# Substitutions in a minibinder against a DUF1488 protein

The target is a bacterial DUF1488 domain-containing protein.

Target sequence: MKFNDVVVNREHRFSIGVEEDSGRYYVSIPVNNGLVDYEEYYEIDRAAFERYRLQPELALDLVMRARRRDADELLIVKPGTRRGEPI

Starting minibinder sequence: SNIDVENITRSDMEVLVRVMRENRARIERLAREHGELDLFRELLEVLEDFVETGNGGIRPMPNFLELLRIIQAVKNQ

All structures and binding outcomes here are computed predictions, not measurements.

Round 1. The N55L+F64Q variant is predicted to bind worse than the starting design, which remains the working design. In the binder's loop, L55 rests against target Y38, which N55 only grazed. In helix 3, Q64 still meets target L35, but sets a polar amide against a greasy side chain. That mismatch may be the cost, though the two substitutions cannot be judged separately.

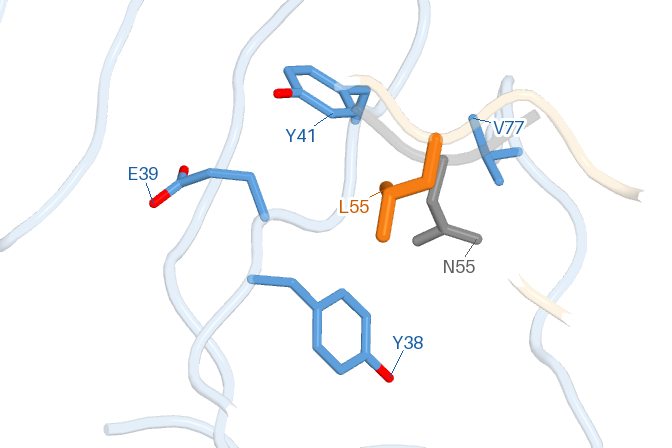
N55L near target Y38, E39 and V77, with the old side chain in gray, the new one in orange and target residues in blue. The close-ups each come from a single predicted structure, whose polar contacts are dashed; the text counts only contacts that most of the models share.

Round 2. With R18E+M61P, the modelled interface is likely worse than the working design's. Binder position 18, in helix 1, has no lasting target contact either way. In the loop, M61 forms a backbone hydrogen bond with target L35, and P61 loses it, along with the contact to target D37. Proline has no backbone NH to donate, making it the likelier culprit.

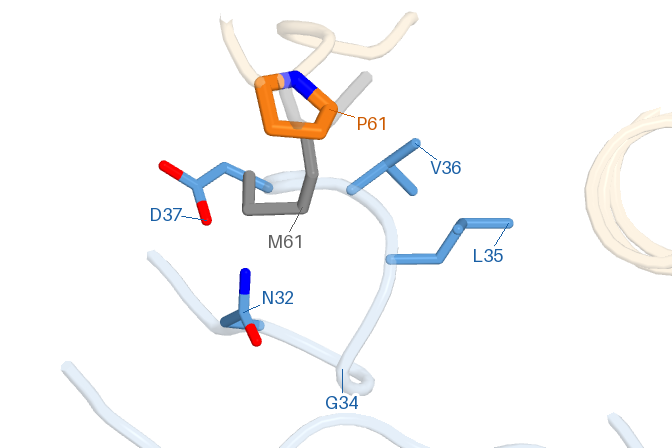
M61P beside target L35, V36 and D37.

Round 3. Introducing D49L+G54S sharply impairs predicted binding. D49, in binder helix 2, lies against target G80 and hydrogen-bonds to the backbone of target T81, which a leucine side chain cannot do. The loop's G54 hardly reaches the target. The variant cannot be placed reliably, so neither substitution can be singled out.

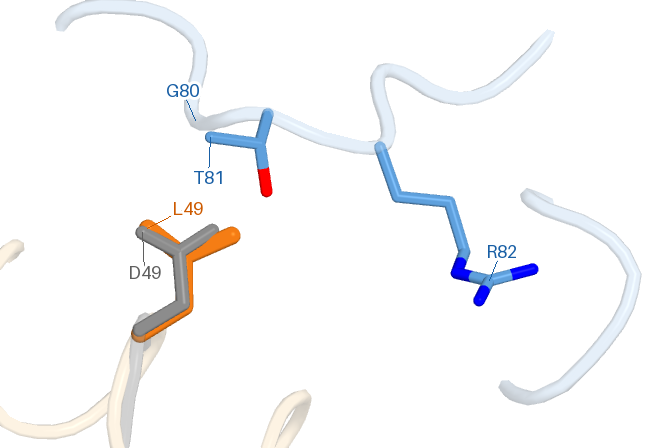
D49L overlaid on the earlier design's pose, near target G80, T81 and R82.

Round 4. In predicted binding, G56P+N63Y is an improvement, and it becomes the working design. G56 in the binder's loop only skimmed target F3 and Y41, whereas P56 sits against both aromatic rings. In helix 3, Y63 hydrogen-bonds to the backbone of target G34, where N63 had no steady partner. Either new contact could explain the gain, and proline may also stiffen the loop.

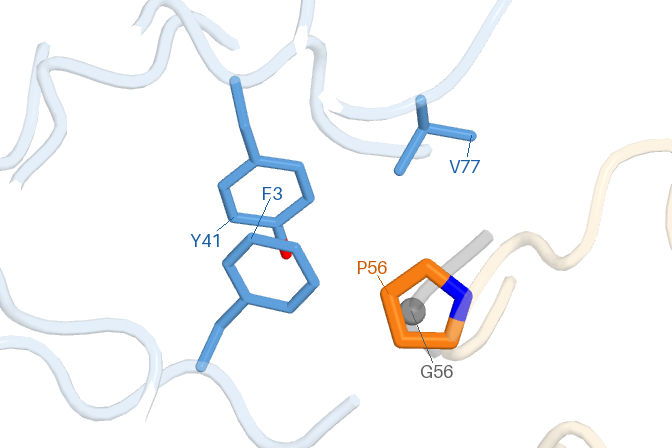
G56P with target F3, Y41 and V77.

Round 5. The prediction for D49N is that binding goes down. Binder D49 presses against target G80 and T81 and forms hydrogen bonds with T81, including to its backbone. N49 only brushes these residues. The two side chains are nearly the same size, which suggests that the charged carboxylate holds this target loop better in the present design.

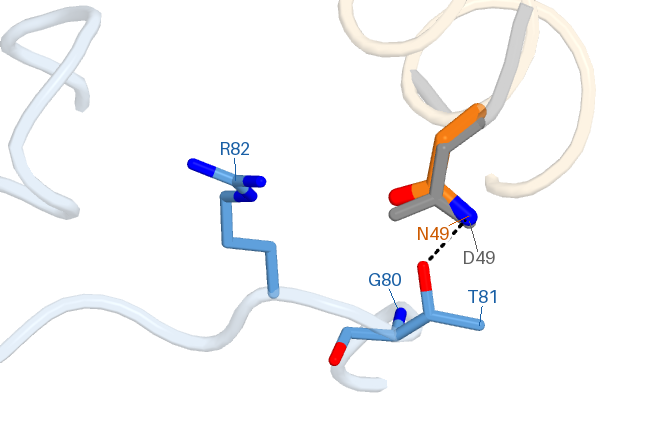
D49N beside target G80, T81 and R82.

Round 6. Carrying I58R, the binder is expected to be far weaker than the working design. I58, in the binder's loop, makes a hydrophobic contact with target V36, and the arginine variant finds no dependable placement. A long, charged side chain is probably a poor substitute against that small nonpolar surface.

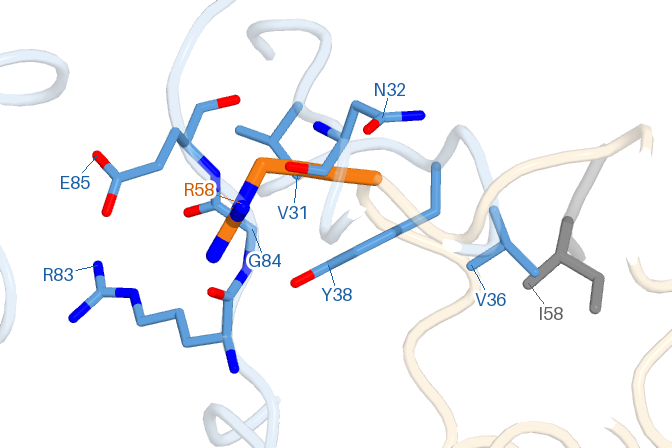
I58R superimposed on the earlier design's pose, with target V36, Y38 and R83 among the residues shown.

Round 7. The D49M+P60D variant is a far worse binder than the working design in the prediction. Methionine cannot reproduce D49's hydrogen bonds to target T81. P60D swaps a rigid loop residue for a charged one at the fringe of target L35 and V36. Both changes could hurt, but there is no trustworthy bound structure to show how.

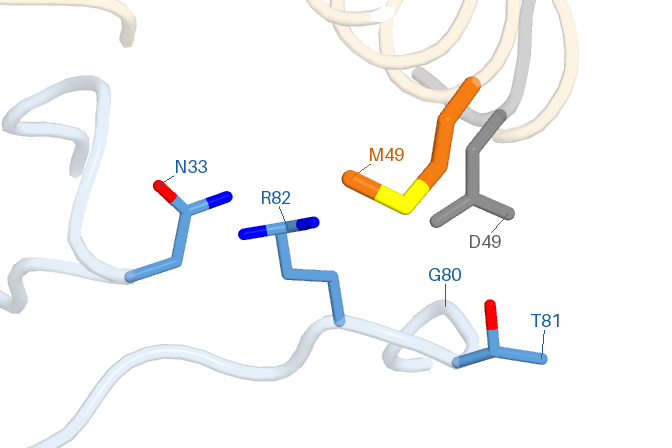
D49M with target N33, G80, T81 and R82.

Round 8. For F50L, the computed interface is likely much worse than the working design's. F50, in binder helix 2, spans target V36 and Y38, while L50 reaches only Y38. Binder N55 gains contact with Y38, but binder E42 loses target L35. Leucine is still hydrophobic, so the breadth of the aromatic ring seems to matter.

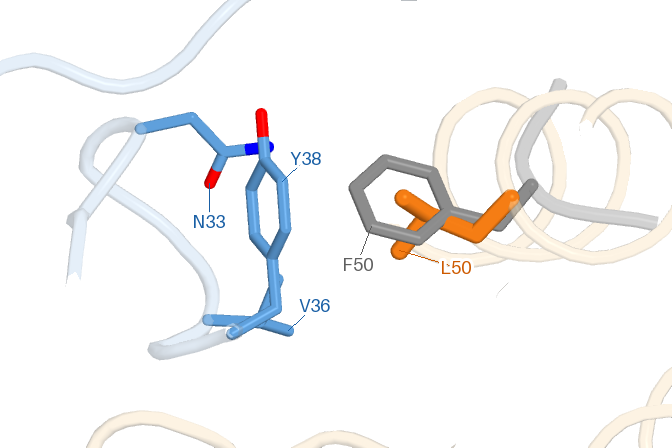
F50L next to target N33, V36 and Y38.

Round 9. Putting D49Y+F50I into the binder severely impairs modelled binding. Y49 leaves target G80 and T81 for Y38, V77 and a hydrogen bond to the E39 backbone, while I50 keeps target Y38 but loses V36. The whole binder shifts. Its E42 trades target L35 for a salt bridge with R82, and its P56 comes away from target F3 and Y41. The new contacts apparently cannot repay those losses.

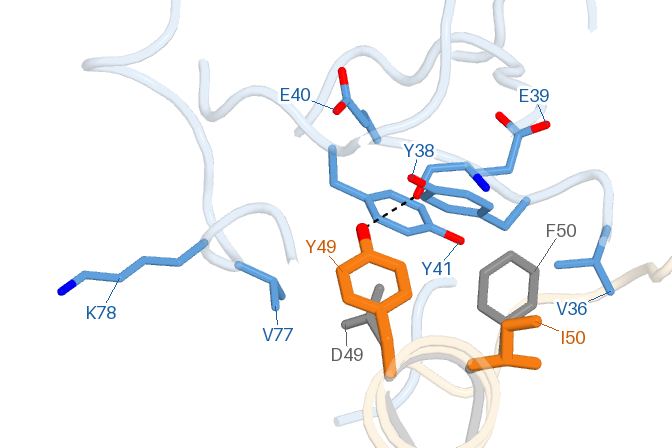
D49Y+F50I near target V36, Y38, E39 and V77, with the old binder overlaid on the new pose.

Round 10. For predicted binding, R59M is a large step backward. R59, in the binder's loop, shares a backbone hydrogen bond with target D37, and the variant has no convincing bound position. Methionine could make the same bond, so that contact does not explain the drop. Charge may matter, since R59 also forms a salt bridge with D37 in the starting design.

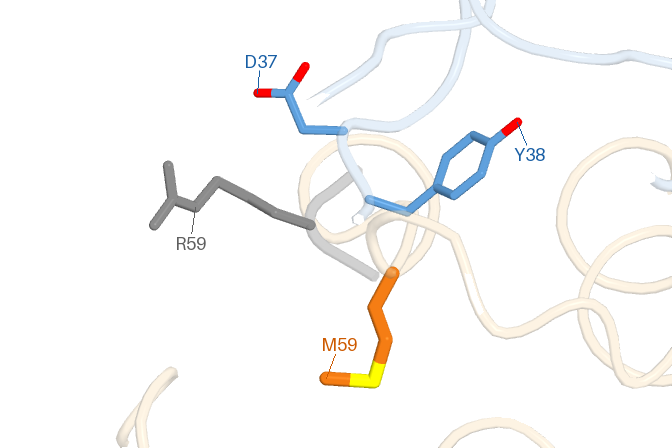
R59M placed on the earlier design's pose, beside target D37 and Y38.

Round 11. The call for N55V is that predicted binding goes up, and the substitution joins the working design. N55 in the binder's loop only grazed target Y38, E39 and V77. V55 settles against Y38, and binder E42 gains a salt bridge with target R82. A compact nonpolar side chain plausibly suits the tyrosine ring. L55 made this contact in round 1 too, where F64Q may have hidden a benefit.

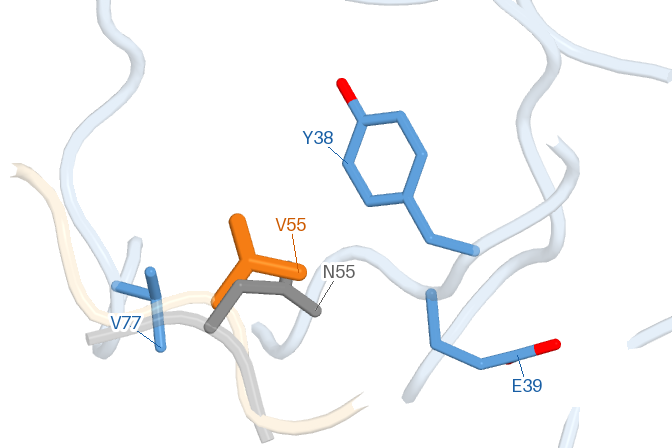
N55V with target Y38, E39 and V77.

Round 12. With V46E, the binder is predicted to be much weaker than the working design. V46, in helix 2, touches target L35 and R82, but E46 holds on to neither. The salt bridges from binder E42 and E45 to target R82 also disappear. Another acid near an arginine might look attractive, yet this position seems to need a nonpolar side chain.

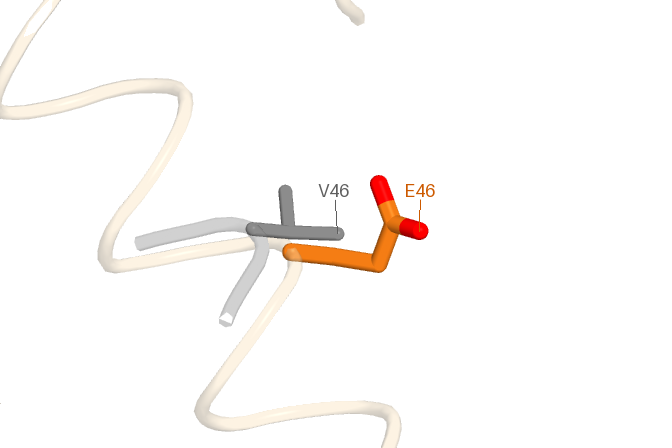
V46E with the old binder overlaid on the new pose and no target residue near enough to draw.

Round 13. The F64Y variant is modelled as a worse binder than the working design. Both rings lie against target L35 from binder helix 3, so the contacts do not account for the difference. Tyrosine's added hydroxyl may be unwelcome in these hydrophobic surroundings.

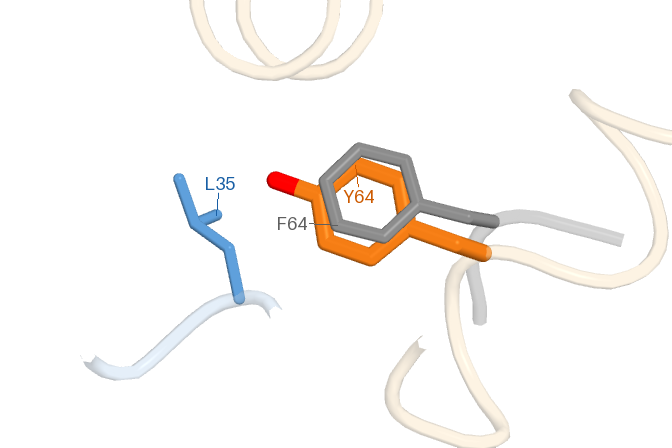
F64Y beside target L35.

Round 14. The predicted interface for T53P+M61E is likely far worse than the working design's. Binder position 53 only skims the target around V77 and K78 with either residue, but proline could distort helix 2. E61 keeps the backbone bond to target L35 and adds a hydrogen bond to target N32, while bringing its negative charge close to target D37. This round alone cannot separate helix strain from charge repulsion.

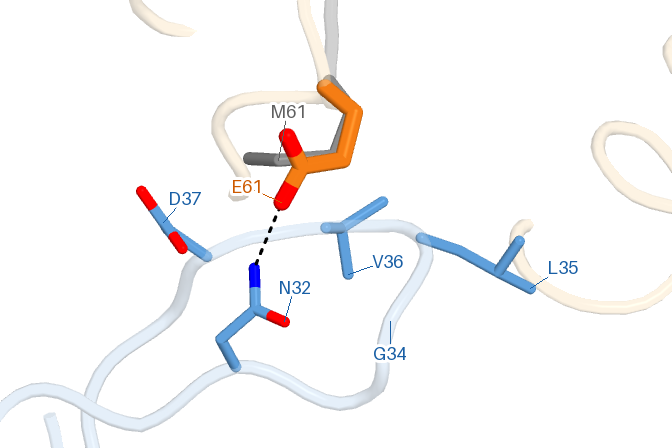
M61E near target N32, L35 and D37.

Round 15. Introduced into this binder, R59H greatly impairs predicted binding. As with methionine, the variant cannot be placed with confidence, and R59's backbone bond to target D37 offers no explanation. Histidine is shorter and mostly uncharged, so both results suggest a need for arginine's charge or reach.

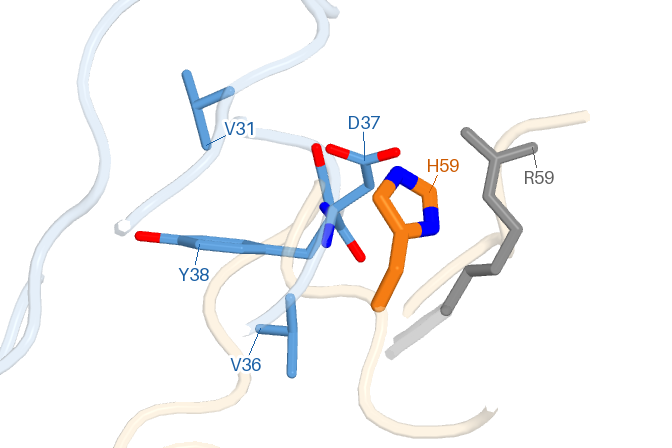
R59H overlaid on the earlier design's pose, with target V36, D37 and Y38.

Round 16. In terms of computed binding, F64V improves on the working design and is carried forward. V64 still touches target L35, and L39 and L43 of binder helix 2 now close in on that leucine too. Binder V46 loses its contact with L35, and binder E45 its salt bridge with target R82. The smaller side chain may let L35 nestle better between the helices.

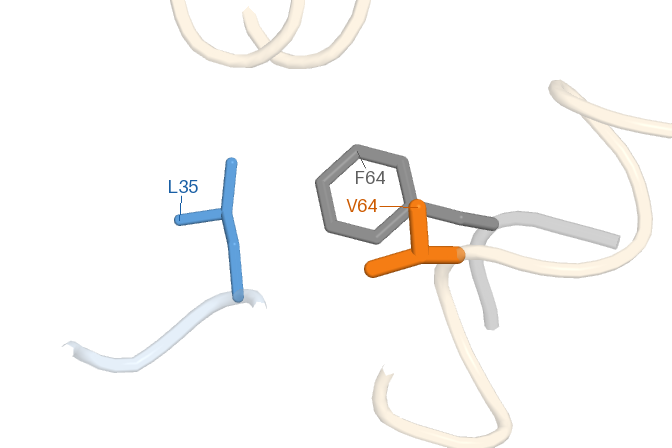
F64V beside target L35.

Round 17. For D49N on this working design, predicted binding is about flat, so D49 stays. Unlike in round 5, N49 keeps both the contact with target G80 and the hydrogen bond to the T81 backbone. A neutral amide can apparently do the job here, so the cost of a substitution can depend on the rest of the binder.

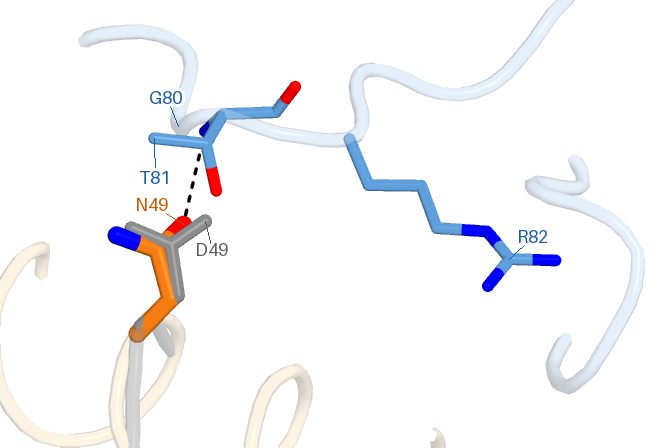
D49N with target G80, T81 and R82.

Round 18. Carrying M61E, the binder is expected to bind about as well as the working design, which keeps M61. E61 preserves the backbone bond and packing with target L35, and binder P60 gains contact with target V36. A new hydrogen bond from E61 to target N32 may offset repulsion from target D37. This points to T53P as the likelier problem in round 14, although the binder has since changed at position 64.

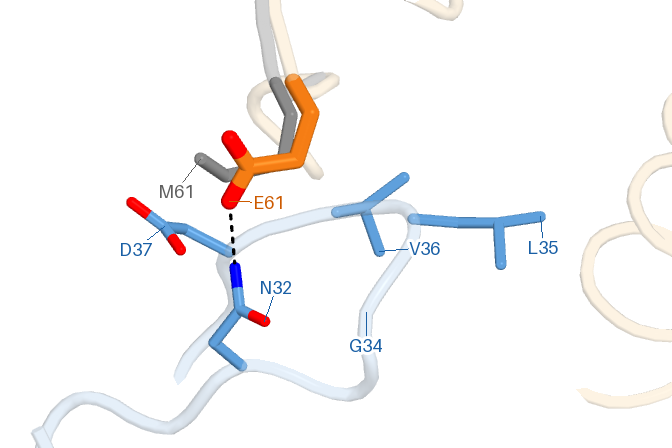
M61E alongside target N32, L35, V36 and D37.

The best design overall comes from round 16. It carries N55V+G56P+N63Y+F64V and is predicted to bind far better than the start, with a confidently modelled interface.

Final sequence: SNIDVENITRSDMEVLVRVMRENRARIERLAREHGELDLFRELLEVLEDFVETGVPGIRPMPYVLELLRIIQAVKNQ

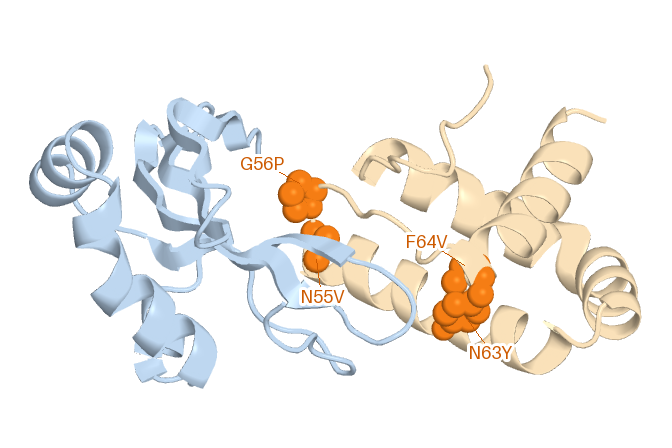
The whole final complex, with the target in pale blue, the binder in pale orange and the side chains that differ from the start as orange spheres.

The predictions favor a binder that covers the target's G34 to Y38 stretch with nonpolar side chains and pairs with its backbone. Binder L39, L43 and V64 surround target L35, with small, nonpolar valine preferred at 64 over either ring tried. Binder I58 covers target V36, the broad F50 ring bridges V36 and Y38, and V55 adds to the packing on Y38. Binder R59 and M61 supply backbone hydrogen bonds to target D37 and L35. Position 59 favors arginine, while 61 tolerates glutamate in the final design.

Around that center, the predictions favor binder P56 against target F3 and Y41 together with binder Y63 bonding to target G34, a pair tested only jointly. Binder E42 offers an acid to target R82, and position 49 suits a short hydrogen-bond acceptor for target T81, with aspartate more dependable than asparagine. The changes predicted to be worth avoiding are glutamate at 46, arginine at 58, a smaller side chain at 50, added polarity at 64 and the loss of R59. On the weaker evidence of paired substitutions, so are bulky replacements at 49 and proline at 53 or 61.